Engineer: What surface does this nanobody cover on its target, a bacterial transcription regulator related to the Cro/CI family?

Analyst: A largely helical patch of small hydrophobic side chains, bordered by acidic ones. The structures here are models, so every effect on binding is a prediction.

Engineer: The target sequence is: MPVDEPHRVLCHLDDLLERRGMTLAALADAVGVTVVNLSVLKNNRAKAVRFSTLTAICEALDCAVGELFTIAPE

The starting nanobody is: QVQLVESGGGLVRPGGSLRLSCAASGSLSRLAIVGWYRQAPGKQRELVARIFKDFNPRYADSVKGRFTISRDNAKNAVYLQMNSLKPEDTAVYYCNAAKNLLSREQYWGQGTQVTVSS

Backbone model:
């Protein structure tokens, strides 16, 4: 089976969750998405994220978009 | 449906304290977000304090260190302890609860007046 399209976007959700004392399940509840959807994002396998979801995640984590995502070096 | 009713407002001198209470008519535990907003005459409603389900409360910069939000799901209640009150805190305070950040399911109380004056 084909693999996912490669990308260099790194998600720092684990670090942010730890800093906020928050579980993935609690973030999912706060944002209004499934734990599975957040897990895909956390593990750098998401193909896309809606801007509304991005805004909600960053609001719940009290972070900037650039704290949530960085681009890995080549 | 959830109905929210605020109480505990009133007139207080600068430097004084008040504790606002918000009673809910339904299960508050299923709503991930609870908070307090305020609106002074002629101004936009602004966030004062908010709790996301299982993690740290968030406060407006103007109230940090003076106000404390708490949530008691067993009592179906939200509280706002307001210390070191200033005239600038004068406003109608509204309780708010929402299912989550992406949902349109949210509820507002009718508000309680807080007046800080000499």
């Amino acid at each position: 089976m084909p693999v996912d399209e490669p990308h260099r976007v790194l998600c720092h959700l684990d670090d942010l969750l730890e800093r906020r004392g928050m579980t993935l399940a609690a973030l999912a509840d706060a944002v209004g998405v499934t734990v599975v959807n957040l897990s895909v994002l956390k593990n750098n396998r998401a193909k896309a994220v809606r801007f509304s979801t991005l805004t909600a995640i960053c609001e719940a984590l009290d972070c900037a978009v650039g704290e949530l995502f960085t681009i890995a070096p080549e | 449906q959830v109905q929210l009713v605020e109480s505990g407002g009133g007139l207080v001198r600068p430097g004084g304290s008040l504790r606002l209470s918000c009673a809910a008519s339904g299960s508050l535990s299923r709503l991930a977000i609870v908070g307090w907003y305020r609106q002074a005459p002629g101004k936009q409603r602004e966030l004062v304090a908010r709790i996301f389900k299982d993690f740290n409360p968030r406060y407006a910069d103007s109230v940090k260190g003076r106000f404390t939000i708490s949530r008691d799901n067993a009592k179906n209640a939200v509280y706002l302890q307001m210390n070191s009150l200033k005239p600038e805190d004068t406003a109608v305070y509204y309780c708010n609860a929402a299912k989550n950040l992406l949902s349109r399911e949210q509820y507002w109380g009718q508000g309680t007046q807080v007046t800080v004056s000499s």

Numbering runs sequentially along each chain, without an antibody scheme. What about the variant D54S/F55L/S103A?

Analyst: In the binder's CDR2, F55 rests against target M22, while D54 has no lasting contact, nor does S103 in CDR3. This variant outperforms the start in silico and becomes the template, the design that further swaps build on. L55 reaches target M22, A26, A30 and A60, S54 grazes A26, and A103 stays free. Binder F52 loses its hold on target A60. Leucine may fit this hydrophobic patch better, though the swaps share the credit.

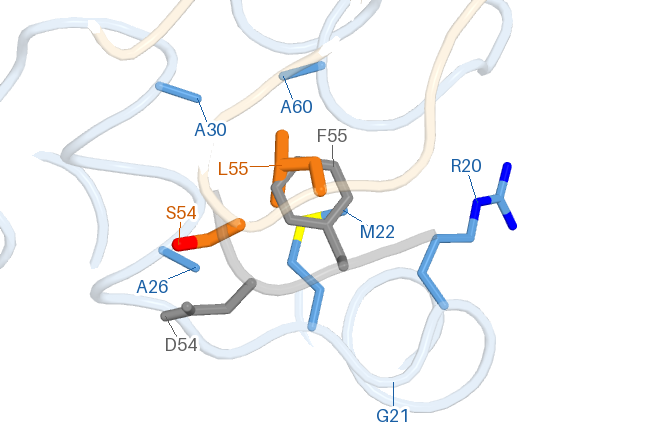
F55L and D54S near target M22, A26, A30 and A60, with old side chains gray, new ones orange and target residues blue. The close-ups each come from a single predicted structure, whose polar contacts are dashed; the text goes by what most predictions agree on, which may be fewer bonds.

Engineer: And S54Q/L55R/L101E?

Analyst: Binder S54 and L55 have the contacts just described. L101, in CDR3, lies against target A30, V31, A56 and A60, with a backbone hydrogen bond to A30. The variant underperforms badly in silico, and no reliable binding mode emerges. Putting charges where leucines cover hydrophobic surface is probably costly.

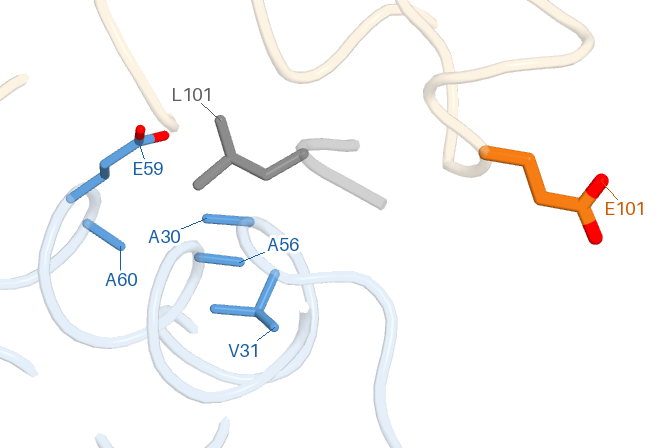
L101E laid onto the earlier pose, near target A30, V31, A56, E59 and A60.

Engineer: What happens with R50L/R58K/L101Y?

Analyst: Besides L101, this changes two CDR2 arginines. R50 forms a salt bridge with target E59, while R58 hydrogen-bonds to the backbone of target E59 and A60 and touches D62. In silico it underperforms by a wide margin, leaving the placement uncertain. Lost charge pairing or a crowding tyrosine could each be responsible.

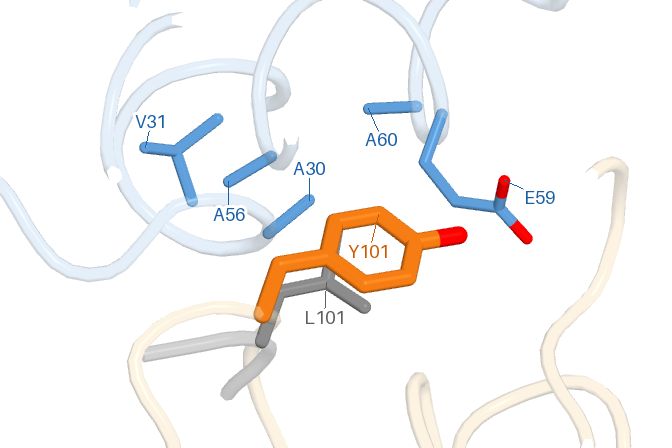
L101Y near target A30, V31, A56, E59 and A60.

Engineer: How does I33R do alone?

Analyst: Binder I33, in CDR1, only brushes target A30. The swap underperforms the template in silico. Arginine finds no steady partner, so a long, charged side chain seems ill suited here, despite the target's acidic border.

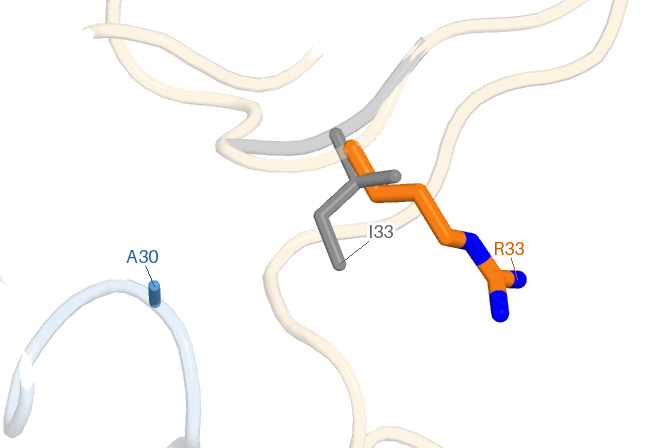
I33R beside target A30.

Engineer: What about F52M/S54P/L55D?

Analyst: All are in CDR2, where F52 leans on target A30, S54 skims A26, and L55 spans M22, A26, A30 and A60. Together they underperform in silico. Binder M52 touches target A60 instead, P54 still skims A26, and D55 makes no lasting contact. Losing the leucine's hydrophobic cover is a likely cause, but it isn't isolated.

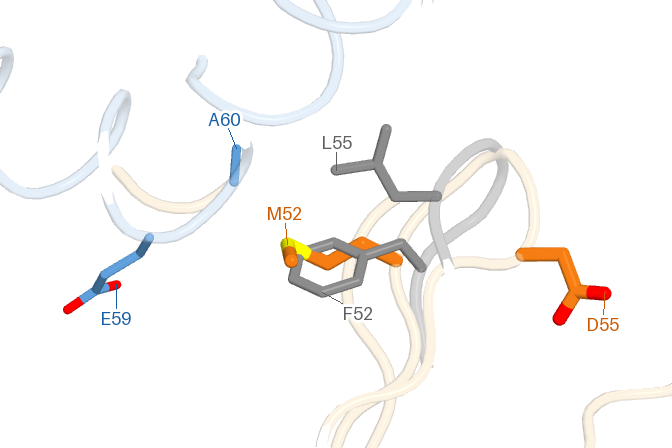
L55D and F52M near target E59 and A60, with the old binder laid onto the new pose.

Engineer: And I33Y/R58K/L101T?

Analyst: These replace the binder's light touch on target A30, its arginine bonding to the E59 and A60 backbone, and its leucine over A30, V31, A56 and A60. The result underperforms severely in silico, with no trustworthy complex. Threonine may be too short and polar to stand in for leucine, although the other swaps could also hurt.

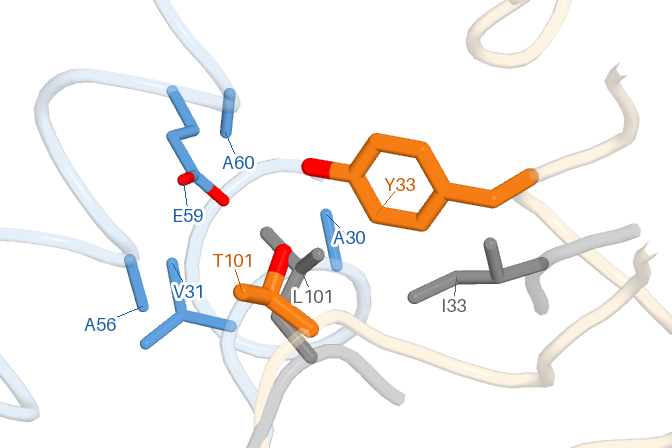
L101T and I33Y near target A30, V31, A56, E59 and A60.

Engineer: Where does F52Q/L55F/L102Y land?

Analyst: Binder F52 and L55 both meet target A30. L102, in CDR3, hydrogen-bonds backbone to backbone with target V31 and nestles against V31, S52, T53 and A56. This variant heavily underperforms in silico and has no dependable pose. Phenylalanine at 55 is compatible with docking in the starting design, so suspicion falls more on the lost ring at 52 or the added bulk at 102.

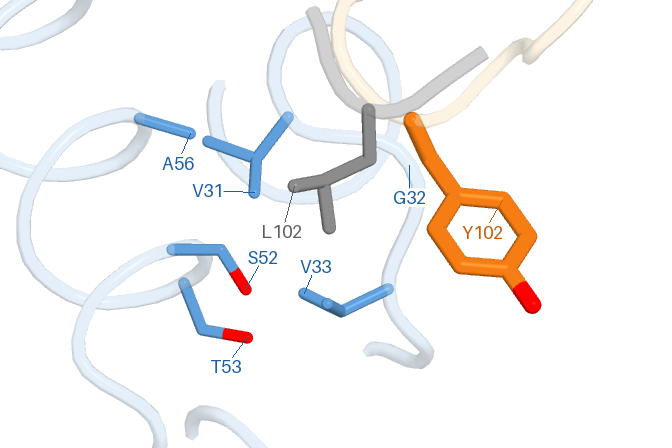
L102Y laid onto the earlier pose, near target V31, S52, T53 and A56.

Engineer: What does F52P do by itself?

Analyst: It removes the ring lying on target A30, and it underperforms in silico. Proline hardly reaches A30. Binder A32 and I33 settle against target D29 and A30 respectively, while R58 gains a salt bridge to target E59 but loses its bond to the A60 backbone. Those gains apparently don't make up for the missing ring, and proline may also strain CDR2.

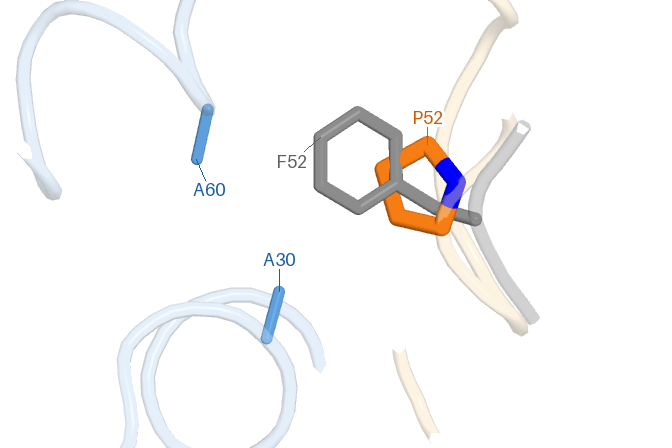
F52P near target A30 and A60.

Engineer: How about L55F/N100D/L102R?

Analyst: Binder L55 covers the patch by target M22, N100 in CDR3 sits against target V31 and G32, and L102 also holds V31. In silico the combination greatly underperforms, and the models settle on no convincing arrangement. New charges around a hydrophobic valine plausibly disrupt the CDR3 fit.

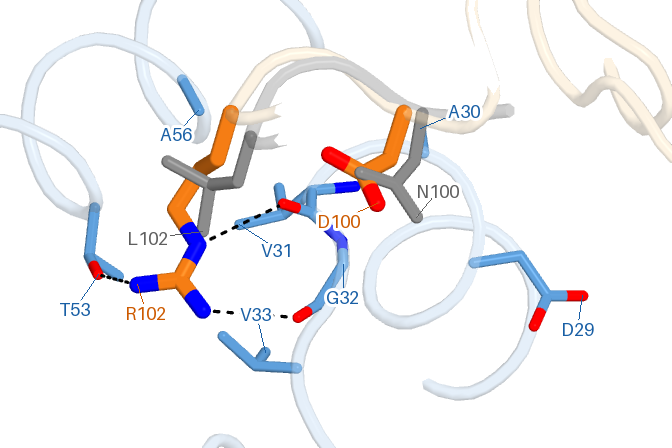
L102R and N100D near target A30, V31, G32, T53 and A56.

Engineer: And A32Y/R50Y/N100F?

Analyst: Binder A32, in CDR1, just grazes target D29, R50 pairs with target E59, and N100 lies on target V31 and G32. This variant underperforms sharply in silico, without a credible docking position. The rings may be too bulky for these spots, and tyrosine cannot keep the salt bridge.

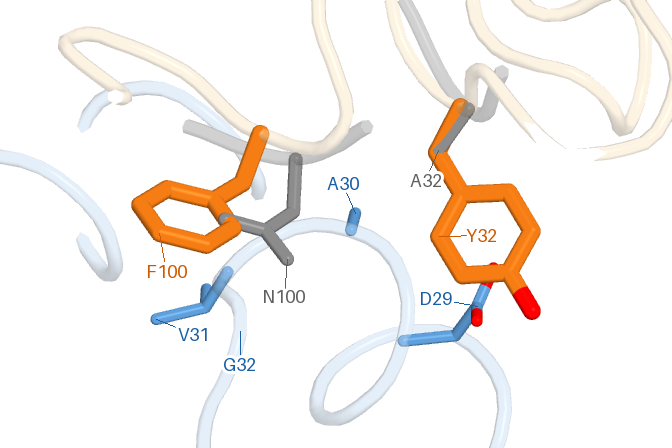
N100F and A32Y laid onto the earlier pose, near target D29, A30, V31 and G32.

Engineer: What comes of K53R?

Analyst: Binder K53, in CDR2, forms a salt bridge with target D29. Arginine outperforms it in silico, so this variant is now the template. The bridge persists, and neighboring S54 sits more firmly on target A26. Arginine's broad guanidinium group may engage the carboxylate better and steady the loop.

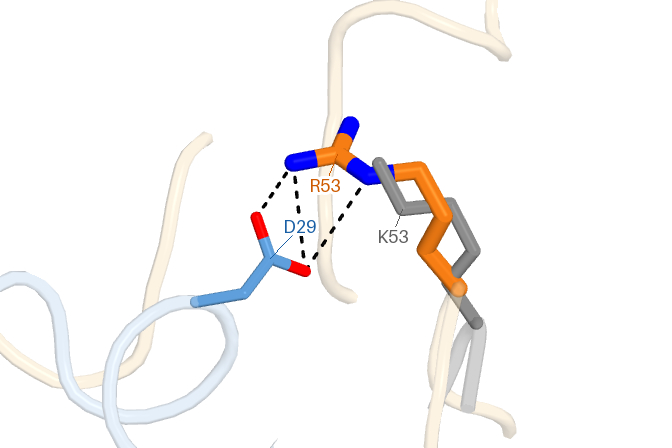
K53R beside target D29.

Engineer: And R53E at that same position?

Analyst: That reverses the charge of the binder residue paired with target D29. The swap underperforms in silico. Glutamate keeps no steady contact, which fits a lost salt bridge and repulsion between like charges.

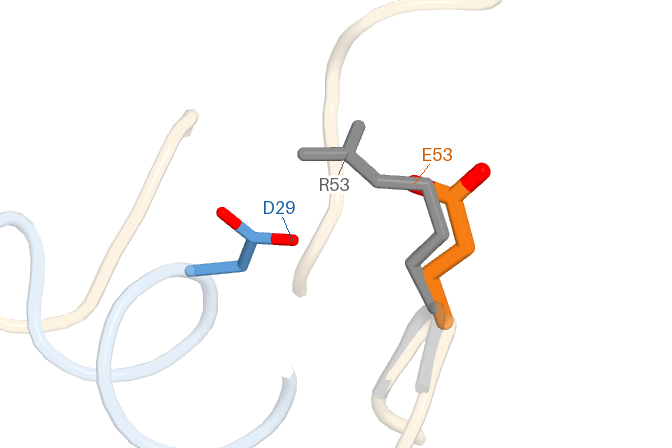
R53E beside target D29.

Engineer: What about F52W?

Analyst: Binder F52 rests on target A30. With tryptophan, the design performs about level with the template in silico, so phenylalanine stays. W52 still covers A30, and binder L101 picks up target E59. An aromatic ring seems useful here, with no evident reward for a larger one.

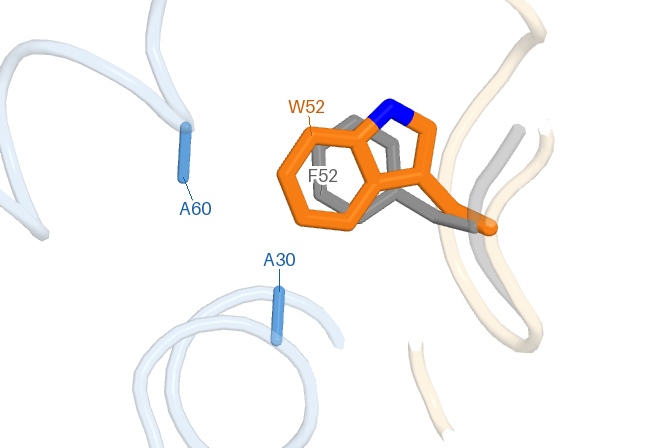
F52W near target A30 and A60.

Engineer: How does L55Y/N100Q/L102N fare?

Analyst: Binder L55 spans target M22, A26, A30 and A60, while N100 and L102 both meet target V31. The variant underperforms drastically in silico, and its position on the target is unresolved. Making both leucines more polar probably spoils the hydrophobic fit, though the longer glutamine may contribute.

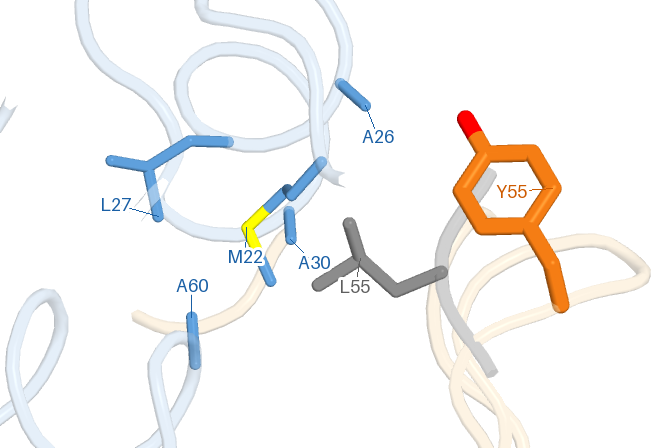
L55Y laid onto the earlier pose, near target M22, A26, L27, A30 and A60.

Engineer: And S54T/L101V/L102I?

Analyst: Binder S54 lies on target A26, and L101 and L102 make the backbone bonds to target A30 and V31. In silico this set underperforms by a long way, yielding no reliable complex. Hydrophobic character is kept, so shape may matter. All the new side chains branch right beside the backbone, which could disturb those bonds or the close packing.

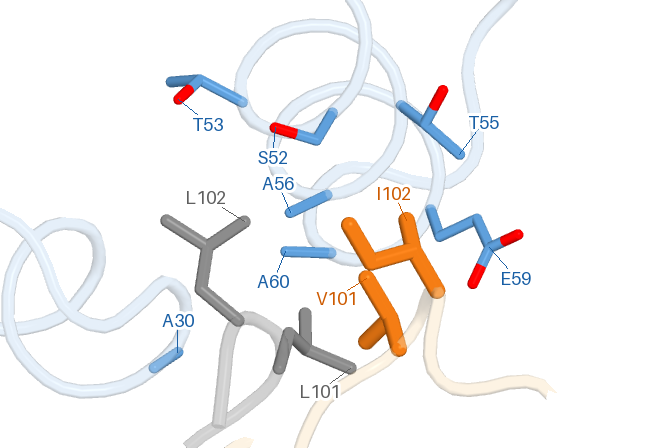
L101V and L102I near target A30, S52, T53, A56, E59 and A60.

Engineer: What about R53Y/N100L/L101F?

Analyst: Binder R53 pairs with target D29, N100 contacts target V31 and G32, and L101 covers A30, V31, A56 and A60. The variant falls far behind, underperforming in silico with no well-defined pose. It gives up the charge pair and may overfill the CDR3 site, but those effects can't be separated.

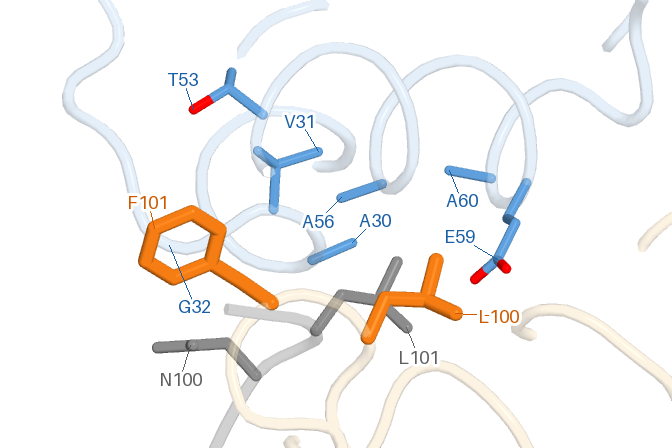
L101F and N100L near target A30, V31, G32, A56 and A60.

Engineer: And R30D/I33V/A98R?

Analyst: Binder R30 in CDR1 and A98 in CDR3 have no lasting target contact, and I33 only skims target A30. This variant outperforms the template in silico and replaces it. On the binder, D30 remains free, V33 still skims target A30, R98 lightly touches target E59, and L101 loses its contact with target V31. Extra positive charge near E59 might help, but the contacts don't really explain the gain.

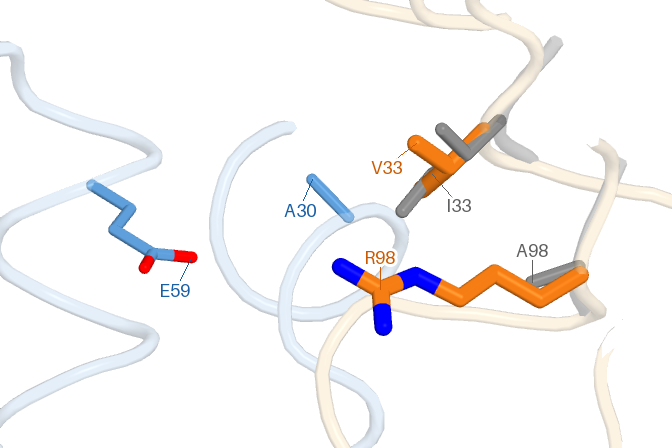
I33V and A98R near target A30 and E59.

Engineer: Which design comes out best overall?

Analyst: That one, carrying R30D/I33V/K53R/D54S/F55L/A98R/S103A. It far outperforms the start in silico, with a confidently modeled interface in which binder S54 also hydrogen-bonds to target D29.

Its sequence is: QVQLVESGGGLVRPGGSLRLSCAASGSLSDLAVVGWYRQAPGKQRELVARIFRSLNPRYADSVKGRFTISRDNAKNAVYLQMNSLKPEDTAVYYCNARKNLLAREQYWGQGTQVTVSS

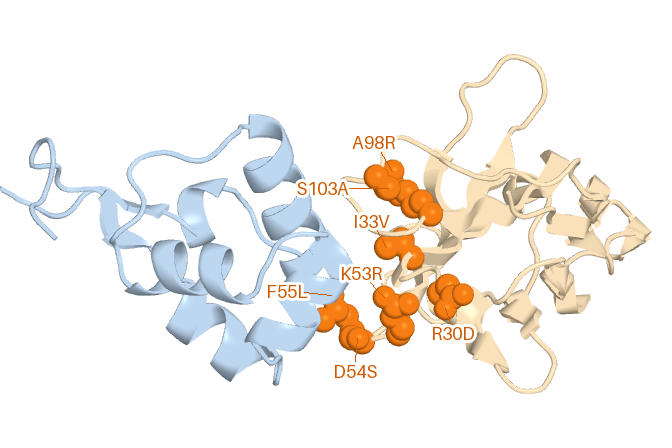
The whole final complex, with the target pale blue, the binder pale orange and side chains that differ from the start as orange spheres.

Engineer: So what does this target want from a binder?

Analyst: The predictions favor a close-fitting hydrophobic center with positive charge around it. Binder L101 and L102 cover the patch around target A30, V31 and A56 and hydrogen-bond to its backbone, with N100 alongside on V31 and G32. Every variant that alters this stretch loses a reliable pose, though always with several swaps at once. In CDR2, the models favor leucine at 55 over target M22, A26, A30 and A60, and an aromatic ring at 52 on A30.

At the border, they favor arginine at binder 53 facing target D29. The best design also keeps R50 against target E59 and R58 by the E59 backbone and D62, though neither is varied alone. The predictions argue against acid at binder 53, arginine at 33 and proline at 52 and, less directly, against charged, polar, bulkier or beta-branched replacements for the interface leucines.